Designing an antibody Fv against a bacterial carbon monoxide dehydrogenase

An arginine sat on a helix of the target, with a second arginine beside it, a lysine a turn away and a hydrophobic patch nearby. This site belonged to a bacterial carbon monoxide dehydrogenase, or possibly one domain of it, and the binder was an antibody Fv. All structures here were predicted, and each outcome came from comparing modelled interfaces, with nothing measured.

The target sequence was: MKLENRCLVPASMDKAWALLLDIPQVAPCIPGVQDVESDGENQFKAVMQVRVGPVRLNFSGTINILEQDREKGEAHFHVEAADRKVGGSIRADMTMQLNELSADESELVIVTDTVFMGKIGELGQPIIRRKAKSTLEDFAKNLAKQV

The starting design was: VH: EVQLQESGPSLVKPSQTLSLTCSVTGDSDTSDDWSWIRKFPGNKLEYMGYILSSGYANYHPSLKSRISITRDTSKNQHYLQLSSVTTEDTATYYCANDELDYWGEGTLVTVSA VL: DIVLTQSPATLSVTPGDSVSLSCRASQSIFFGLHWYQQKSHESPRLLIKYAAELESGIPSRFSGSGSGTDFTLSINSVETEDFGMYFCQQDYTENETFGGGTKLEIK

In silico complex, binder last:
């Protein structure tokens, strides 16, 4: 499942980039994410509570920074998480592209490619897609407020 | 808030192609994914399909041979084409976001000889 | 395709009455059922998502319940602005479908 979101970040390229790579500050911008802890170089652990209708999902997993290229304004992340109660897991590859618009404005393009496995995949593909999209939209709003 | 507006002909002849444009305006913090829905006489709604910001489109199987949904990101527009129309395609056509919580005003298209 | 059957087709009530509208799915759609209102000459308006979650800005007199195959939209103390068409919609499958609608009209 591929999703794309574009948002305006009211900050310089340098400031937006520094924020983007500060995972303990950025990850909680995702609704329901908490307990973000470093788990090694470029690796973090976190938990995420997600509600889809009456179903509660409690993910625990890892965030890995795979690549970062300040010159191109690109960063690549890998996420793996599982929920033991409902049963199932997600794997996501995330690409963030930061583009300079002006001295005080940047554009963030987020592309995610997510695989849903086990019982989570049985919730219905449109339902999962729409929840994932609303989560990404809320992340972008929250991130813009950090600057 | 995002605003959507359908535009196109109100009258189309049988066997022709129906072409509609959805123009998107306003501040949007959502992904750029859009749907087309139509409402037949008698208040029957049909989900026609969607297009994602990537350009990937998916269509209802009953329409798959006749429908095309495309987009022009630089114009903030997306388009519906429905070929080989019949009088059974007479409906009010709506564009909406993928989540179906923002809808255009709808445009009535009549297919008549 | 998943068929959504709404009943009754028409419901005539006096303002102040409380009503329940039914939507039945031809197979389990879990909680993937949403409710829309459409007034004359207006676009559909989302009321309830995921069977029971009230959409922001919708009056609390609207509520939803059910799961699986049987779903209900309830309006507690109908107001004059509530008359119109009500549709259920499922997005459990890629081939999304709408119910045939219930017309809520003044008695």
């Amino acid at each position: 499942m591929k999703l794309e979101n574009r948002c305006l970040v009211p900050a310089s390229m340098d400031k937006a980039w520094a924020l983007l790579l500060d995972i303990p500050q950025v990850a909680p911008c995702i609704p329901g994410v908490q307990d973000v802890e470093s788990d090694g170089e470029n690796q973090f652990k976190a938990v995420m509570q997600v509600r889809v209708g009456p179903v509660r999902l409690n993910f625990s997993g890892t965030i890995n920074i795979l690549e970062q290229d300040r010159e191109k304004g690109e960063a690549h992340f890998h996420v793996e998480a599982a929920d033991r109660k409902v049963g199932g897991s997600i794997r996501a590859d995330m690409t963030m592209q930061l583009n300079e618009l002006s001295a005080d404005e940047s554009e963030l393009v987020i592309v995610t490619d997510t695989v849903f496995m086990g019982k989570i995949g049985e919730l219905g593909q449109p339902i999962i897609r729409r929840k994932a999209k609303s989560t990404l939209e809320d992340f972008a709003k929250n991130l813009a407020k950090q600057v | 808030e995002v605003q959507l507006q359908e535009s196109g002909p109100s009258l189309v002849k049988p066997s022709q192609t129906l072409s509609l444009t959805c123009s998107v305006t306003g501040d949007s913090d959502t992904s750029d994914d859009w749907s087309w829905i139509r409402k037949f006489p008698g208040n029957k709604l049909e989900y026609m399909g969607y297009i994602l910001s990537s350009g990937y489109a998916n269509y209802h199987p009953s329409l798959k041979s006749r429908i095309s949904i495309t987009r022009d990101t630089s114009k903030n527009q997306h388009y519906l084409q429905l070929s080989s129309v019949t009088t059974e395609d007479t409906a009010t056509y709506y564009c909406a976001n993928d989540e179906l919580d923002y809808w255009g005003e709808g445009t009535l298209v009549t297919v008549s000889a | 395709d998943i068929v959504l059957t709404q009943s009754p087709a028409t419901l005539s009530v006096t303002p102040g009455d409380s009503v329940s509208l039914s939507c039945r799915a031809s197979q389990s759609i879990f909680f993937g059922l949403h409710w829309y209102q459409q007034k004359s000459h207006e676009s559909p308006r989302l009321l309830i998502k995921y069977a029971a979650e009230l959409e922001s800005g919708i009056p609390s007199r609207f509520s939803g319940s059910g799961s699986g195959t049987d779903f209900t939209l309830s309006i507690n103390s109908v107001e004059t602005e509530d008359f119109g068409m009500y549709f259920c919609q499922q997005d459990y499958t890629e081939n999304e479908t709408f119910g045939g609608g219930t017309k809520l009209e003044i008695k």

The prefixes H: and L: mark the binder's heavy and light chains, and unprefixed residues belong to the target. Numbering runs sequentially along each chain and follows no antibody scheme. In each round, a script made swaps in the baseline, the best design so far.

At the start, that arginine, Arg130, formed salt bridges with H:Asp98, L:Asp91 and L:Glu96. Its neighbour Arg129 paired with H:Asp98 and L:Glu94, and Lys133 with H:Asp33 and H:Asp98. Light-chain aromatics covered the patch around Pro54, Val55, Leu123 and Ile127.

The first round's mutant carried H:D29S, L:F31L and L:E96I, and its predicted binding was diminished. L:Phe31 in CDR-L1 had lain across the hydrophobic patch, L:Glu96 in CDR-L3 had paired with Arg130, and H:Asp29 had only grazed Lys141. The mutant could not be placed reliably on the target, so lost packing and lost charge pairing were only possible explanations.

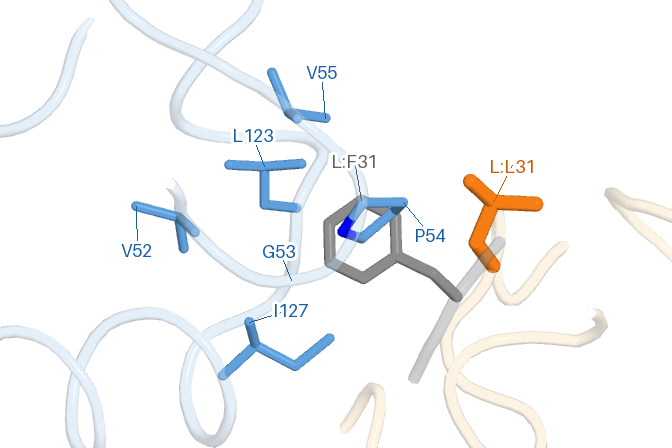
L:F31L beside Pro54, Val55, Leu123 and Ile127, with the old side chain gray, the new one orange and the target's residues blue. Only one of the repeated predictions is pictured each time, with dashes for its possible hydrogen bonds; the text follows the consensus of the predictions, so the two can differ.

Introducing H:E99S and L:E53Y in round two was predicted to lower binding. H:Glu99 in CDR-H3 had rested against Arg130, close to the like charge of Glu137, while L:Glu53 in CDR-L2 had brushed Gly53. Serine might have eased that repulsion at the cost of packing, but the modelled complex was too uncertain to tell.

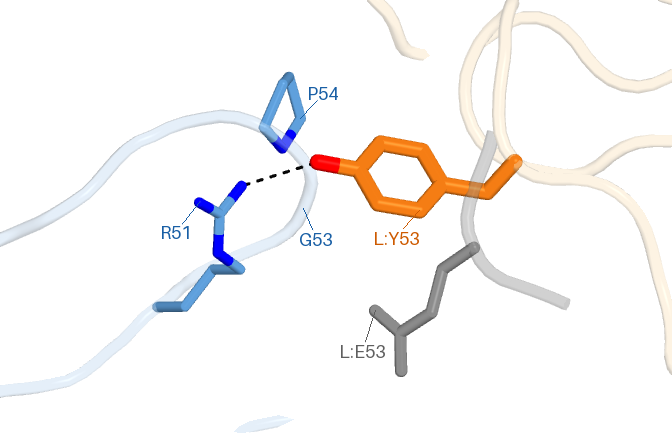
L:E53Y near Arg51, Gly53 and Pro54.

Following H:D33W, H:S53I and L:E96N in round three, the target was expected to be bound worse than by the baseline. H:Asp33 in CDR-H1 had paired with Lys133 and L:Glu96 with Arg130, whereas H:Ser53 had scarcely reached Glu4. No dependable structure emerged, though taking two acids away from a basic helix was a plausible cause.

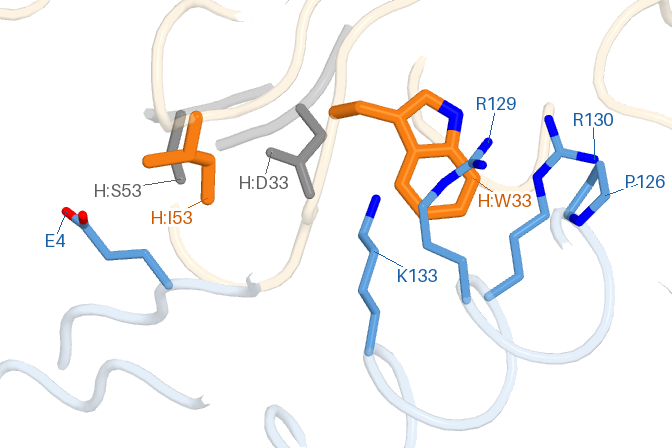
H:D33W and H:S53I laid onto the earlier design's pose, with Glu4, Arg129, Arg130 and Lys133.

Round four's variant combined H:D29V, H:L52D and L:Q89E, and computed affinity decreased. H:Asp29 and H:Leu52 had lightly touched Lys141 and Arg129, respectively, and L:Gln89 had no consistent partner. Those sparse contacts did not explain the loss, and the new arrangement was uncertain.

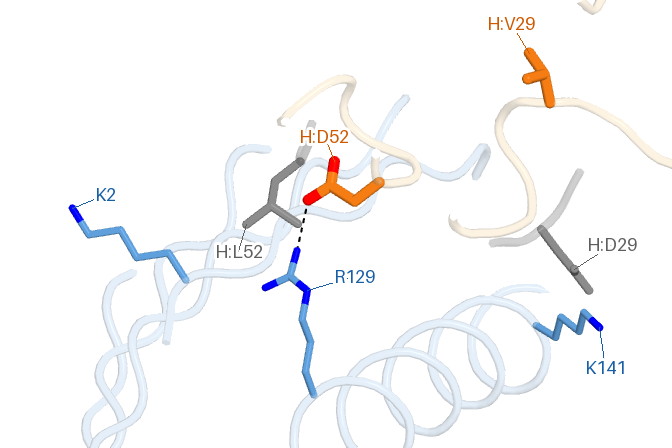
H:L52D and H:D29V with Lys2, Arg129 and Lys141.

With H:D33E alone, in round five, the binder was predicted to hold the target more loosely. The aspartate had both packed against Lys133 and paired with its charge. Glutamate kept the charge and added a methylene, so reach may have mattered here, although there was no trustworthy pose to confirm it.

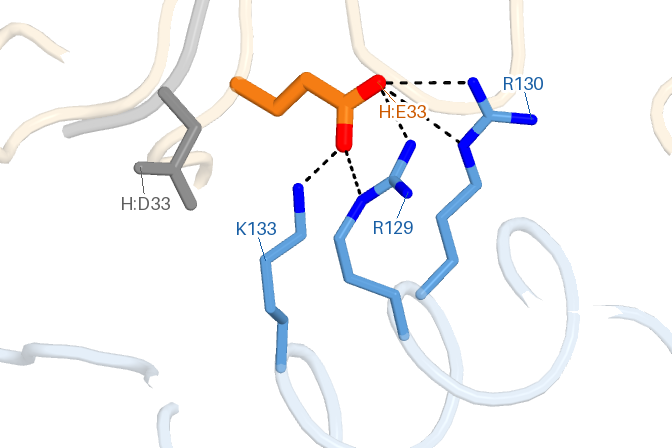
H:D33E beside Arg129, Arg130 and Lys133.

In round six the binder was altered by H:L52I, and its modelled grip loosened. This CDR-H2 leucine had only skimmed Arg129, and the variant's placement was unclear, so the contacts offered no explanation. Branching nearer the backbone may have suited the loop poorly. The starting design remained the baseline.

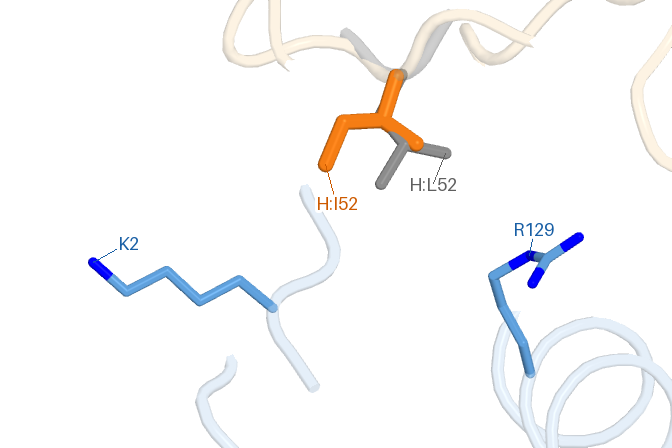
H:L52I laid onto the earlier design's pose, near Lys2 and Arg129.

Round seven's mutant carried H:T30Y and L:Y92K, and predicted binding was enhanced. H:Tyr30 in CDR-H1 grazed Glu137, as the threonine had. In CDR-L3, L:Lys92 still lay against Leu123 but gave up the tyrosine's contact with Gly124 and its hydrogen bond to the Glu122 backbone. Elsewhere, Arg129 gained a hydrogen bond from H:Tyr50 and packing from H:Leu52. The benefit may have come from this resettling, and neither swap could be credited alone. Both were carried forward.

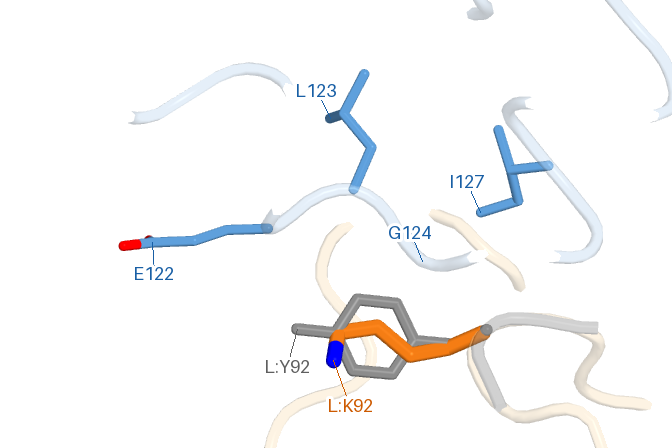
L:Y92K beside Glu122, Leu123, Gly124 and Ile127.

Introducing L:E96Y in round eight raised predicted binding. The glutamate had formed a salt bridge with Arg130, while the tyrosine packed against Pro126 and hydrogen-bonded to both Arg129 and Arg130. A ring with a polar tip apparently suited this junction of proline and arginines. H:Tyr30 also picked up Asp138 and L:Lys92 reached Gly124, while H:Tyr50 let go of Arg129 and H:Asp98 lost its bridge to Lys133. The swap joined the baseline.

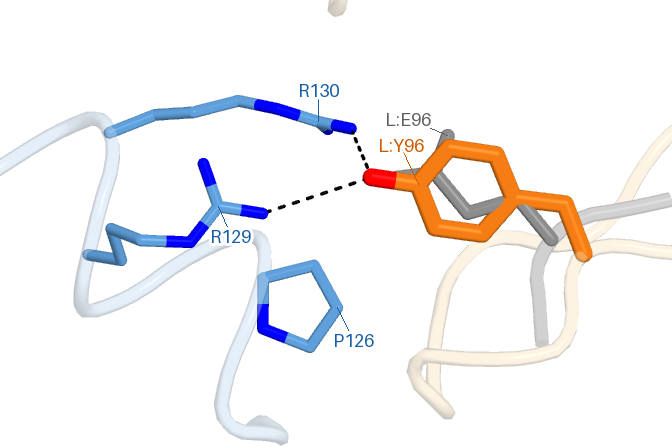
L:E96Y with Pro126, Arg129 and Arg130.

Following H:S53A and L:Y96F in round nine, the target was predicted to be bound worse than by the baseline. L:Phe96 kept the packing against Pro126 but, lacking a hydroxyl, lost the hydrogen bonds to the arginines. H:Ala53 lost the serine's faint contact with Lys133, and the H:Tyr30 hydrogen bond to Asp138 disappeared. The missing tyrosine hydroxyl was a likely cause, though it was not tested alone. Neither swap was kept.

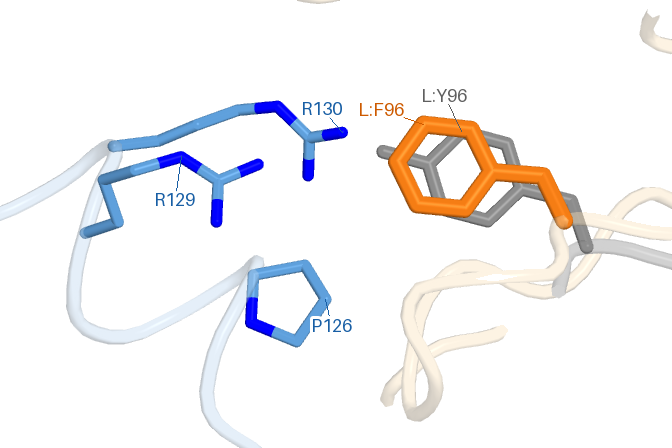
L:Y96F with Pro126, Arg129 and Arg130.

Round ten's variant combined H:D29Q, H:D98E and L:Y50F, and computed affinity increased. H:Gln29 stayed at the margin near Lys141, and H:Glu98 in CDR-H3 preserved the salt bridges to both arginines. L:Phe50 in CDR-L2 added Pro54 to the tyrosine's contacts with Gly53 and Ile127. Nearby, L:Glu53 settled against Gly53, while H:Tyr30 lost its packing with Asp138. A closer fit to the target's glycine-proline loop may have helped, but the swaps were not separated. All three entered the baseline.

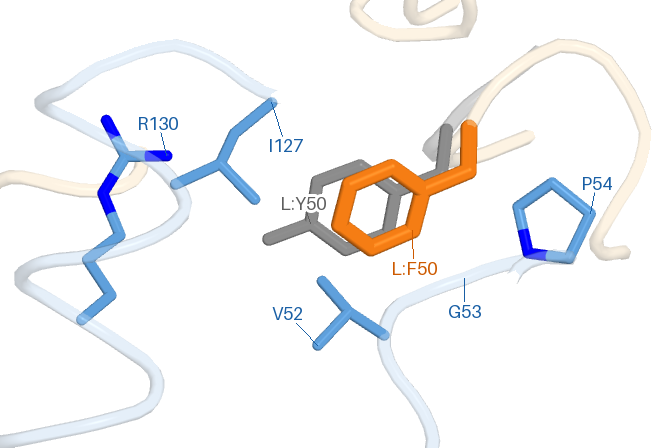
L:Y50F among Val52, Gly53, Pro54, Ile127 and Arg130.

With L:F50M, in round eleven, the binder was expected to hold the target more loosely. Methionine reached Gly53 and Ile127 but missed Pro54. L:Glu53 also came away from Gly53, and H:Ser53 lost a hydrogen bond that it made to Lys133 in the baseline. A flat ring seemed to cover this surface better than a flexible chain, and phenylalanine stayed.

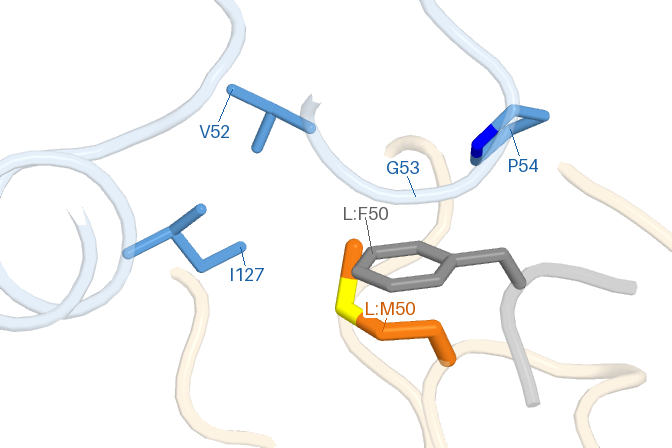
L:F50M among Val52, Gly53, Pro54 and Ile127.

In round twelve the binder was altered by H:Q29N, and its predicted grip stayed about as it was. Glutamine had hardly touched Lys141, and the shorter asparagine had no lasting contact, as would fit a position on the rim. The baseline kept glutamine.

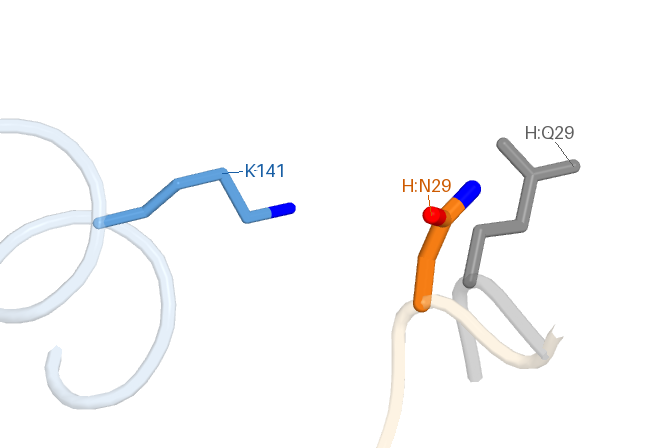
H:Q29N with Lys141.

Round thirteen's mutant carried L:F31L, L:E94I and L:Y96V, and predicted binding was greatly diminished. L:Phe31 by then packed only against Pro54, and leucine did the same. In CDR-L3, however, L:Ile94 lost the salt bridge to Arg129 and most of the contact with Pro126, while L:Val96 kept none of the tyrosine's interactions. L:Lys92 also slipped off Glu122 and Leu123, and L:Glu53 off Gly53. New contacts from H:Asp33 to Arg129 and from L:Asp91 to Ile127 did not compensate. Stripping CDR-L3 of its hold on the proline and arginines probably drove the fall, and the swaps were discarded.

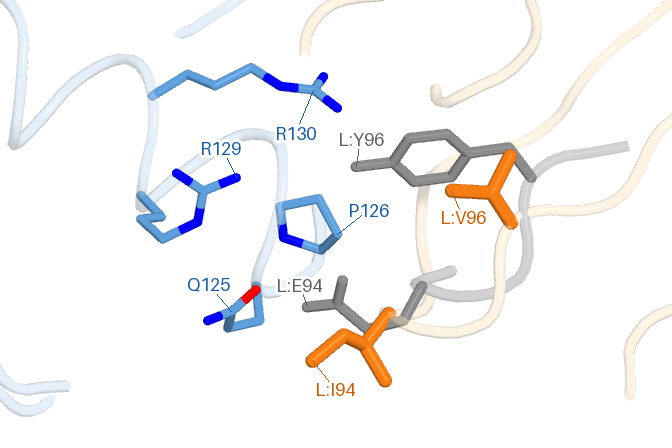
L:E94I and L:Y96V with Gln125, Pro126, Arg129 and Arg130.

Introducing L:F30Y, L:E53Q and L:D91E in round fourteen lowered predicted binding. L:Phe30 in CDR-L1 had covered Val55, Glu122 and Leu123, but tyrosine retained only Glu122. Neutral L:Gln53 lost the baseline's salt bridge to Arg51 and its close fit against Gly53. L:Glu91 still paired with Arg130 and added packing against Ile127, while L:Lys92 left Glu122 and Leu123. Either reduced hydrophobic cover or the missing charge could have been responsible, and the baseline stood.

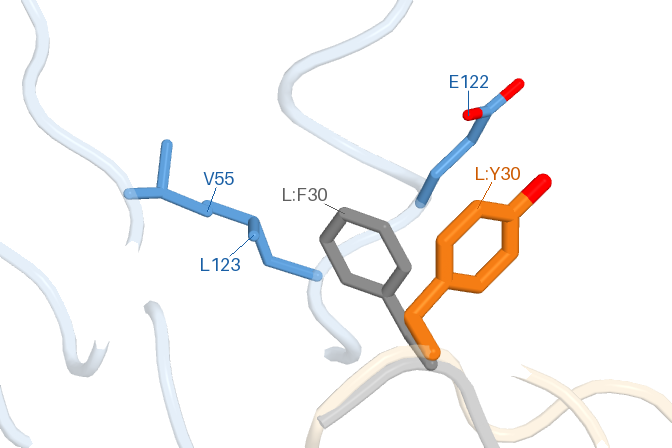
L:F30Y beside Val55, Glu122 and Leu123.

The best design overall came from round ten and carried H:D29Q, H:T30Y, H:D98E, L:Y50F, L:Y92K and L:E96Y. It was predicted to bind far better than the start, with moderate confidence in its modelled interface.

Its sequence was: VH: EVQLQESGPSLVKPSQTLSLTCSVTGDSQYSDDWSWIRKFPGNKLEYMGYILSSGYANYHPSLKSRISITRDTSKNQHYLQLSSVTTEDTATYYCANEELDYWGEGTLVTVSA VL: DIVLTQSPATLSVTPGDSVSLSCRASQSIFFGLHWYQQKSHESPRLLIKFAAELESGIPSRFSGSGSGTDFTLSINSVETEDFGMYFCQQDKTENYTFGGGTKLEIK

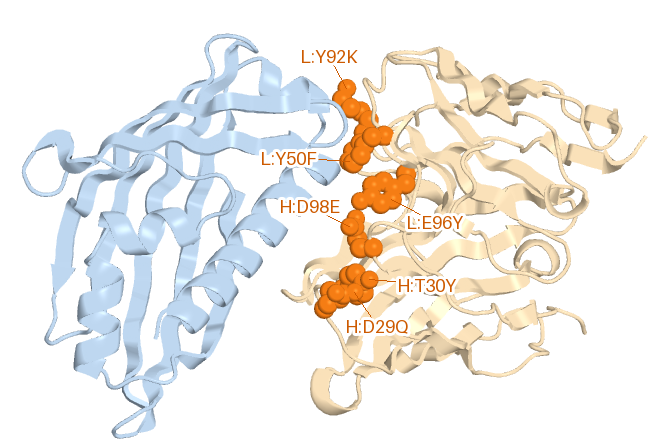
The whole final complex, with the target pale blue, the binder pale orange and the side chains that differ from the start as orange spheres.

What did this target want from a binder? Along its basic helix, the predictions favored well-placed acids: H:Asp33 for Lys133, H:Glu98 for both arginines, L:Asp91 for Arg130 and L:Glu94 for Arg129. H:Ser53 added a hydrogen bond to Lys133, and across the site L:Glu53 paired with Arg51. The clearest single preference was for L:Tyr96, which outdid an acid while covering Pro126 and hydrogen-bonding to both arginines. Over the hydrophobic patch, the favored design placed the rings of L:Phe30, L:Phe31 and L:Phe50, with L:Lys92 lying along Glu122, Leu123 and Gly124.

The predictions argued against even the mild-looking swaps H:D33E, H:L52I and L:F50M, each tested alone, whereas the rim tolerated H:Q29N. On the less direct evidence of combined swaps, they also disfavored removing the L:Tyr96 hydroxyl, neutralizing L:Glu53 and, above all, putting aliphatic side chains in place of L:Glu94 and L:Tyr96, where CDR-L3 met the arginines.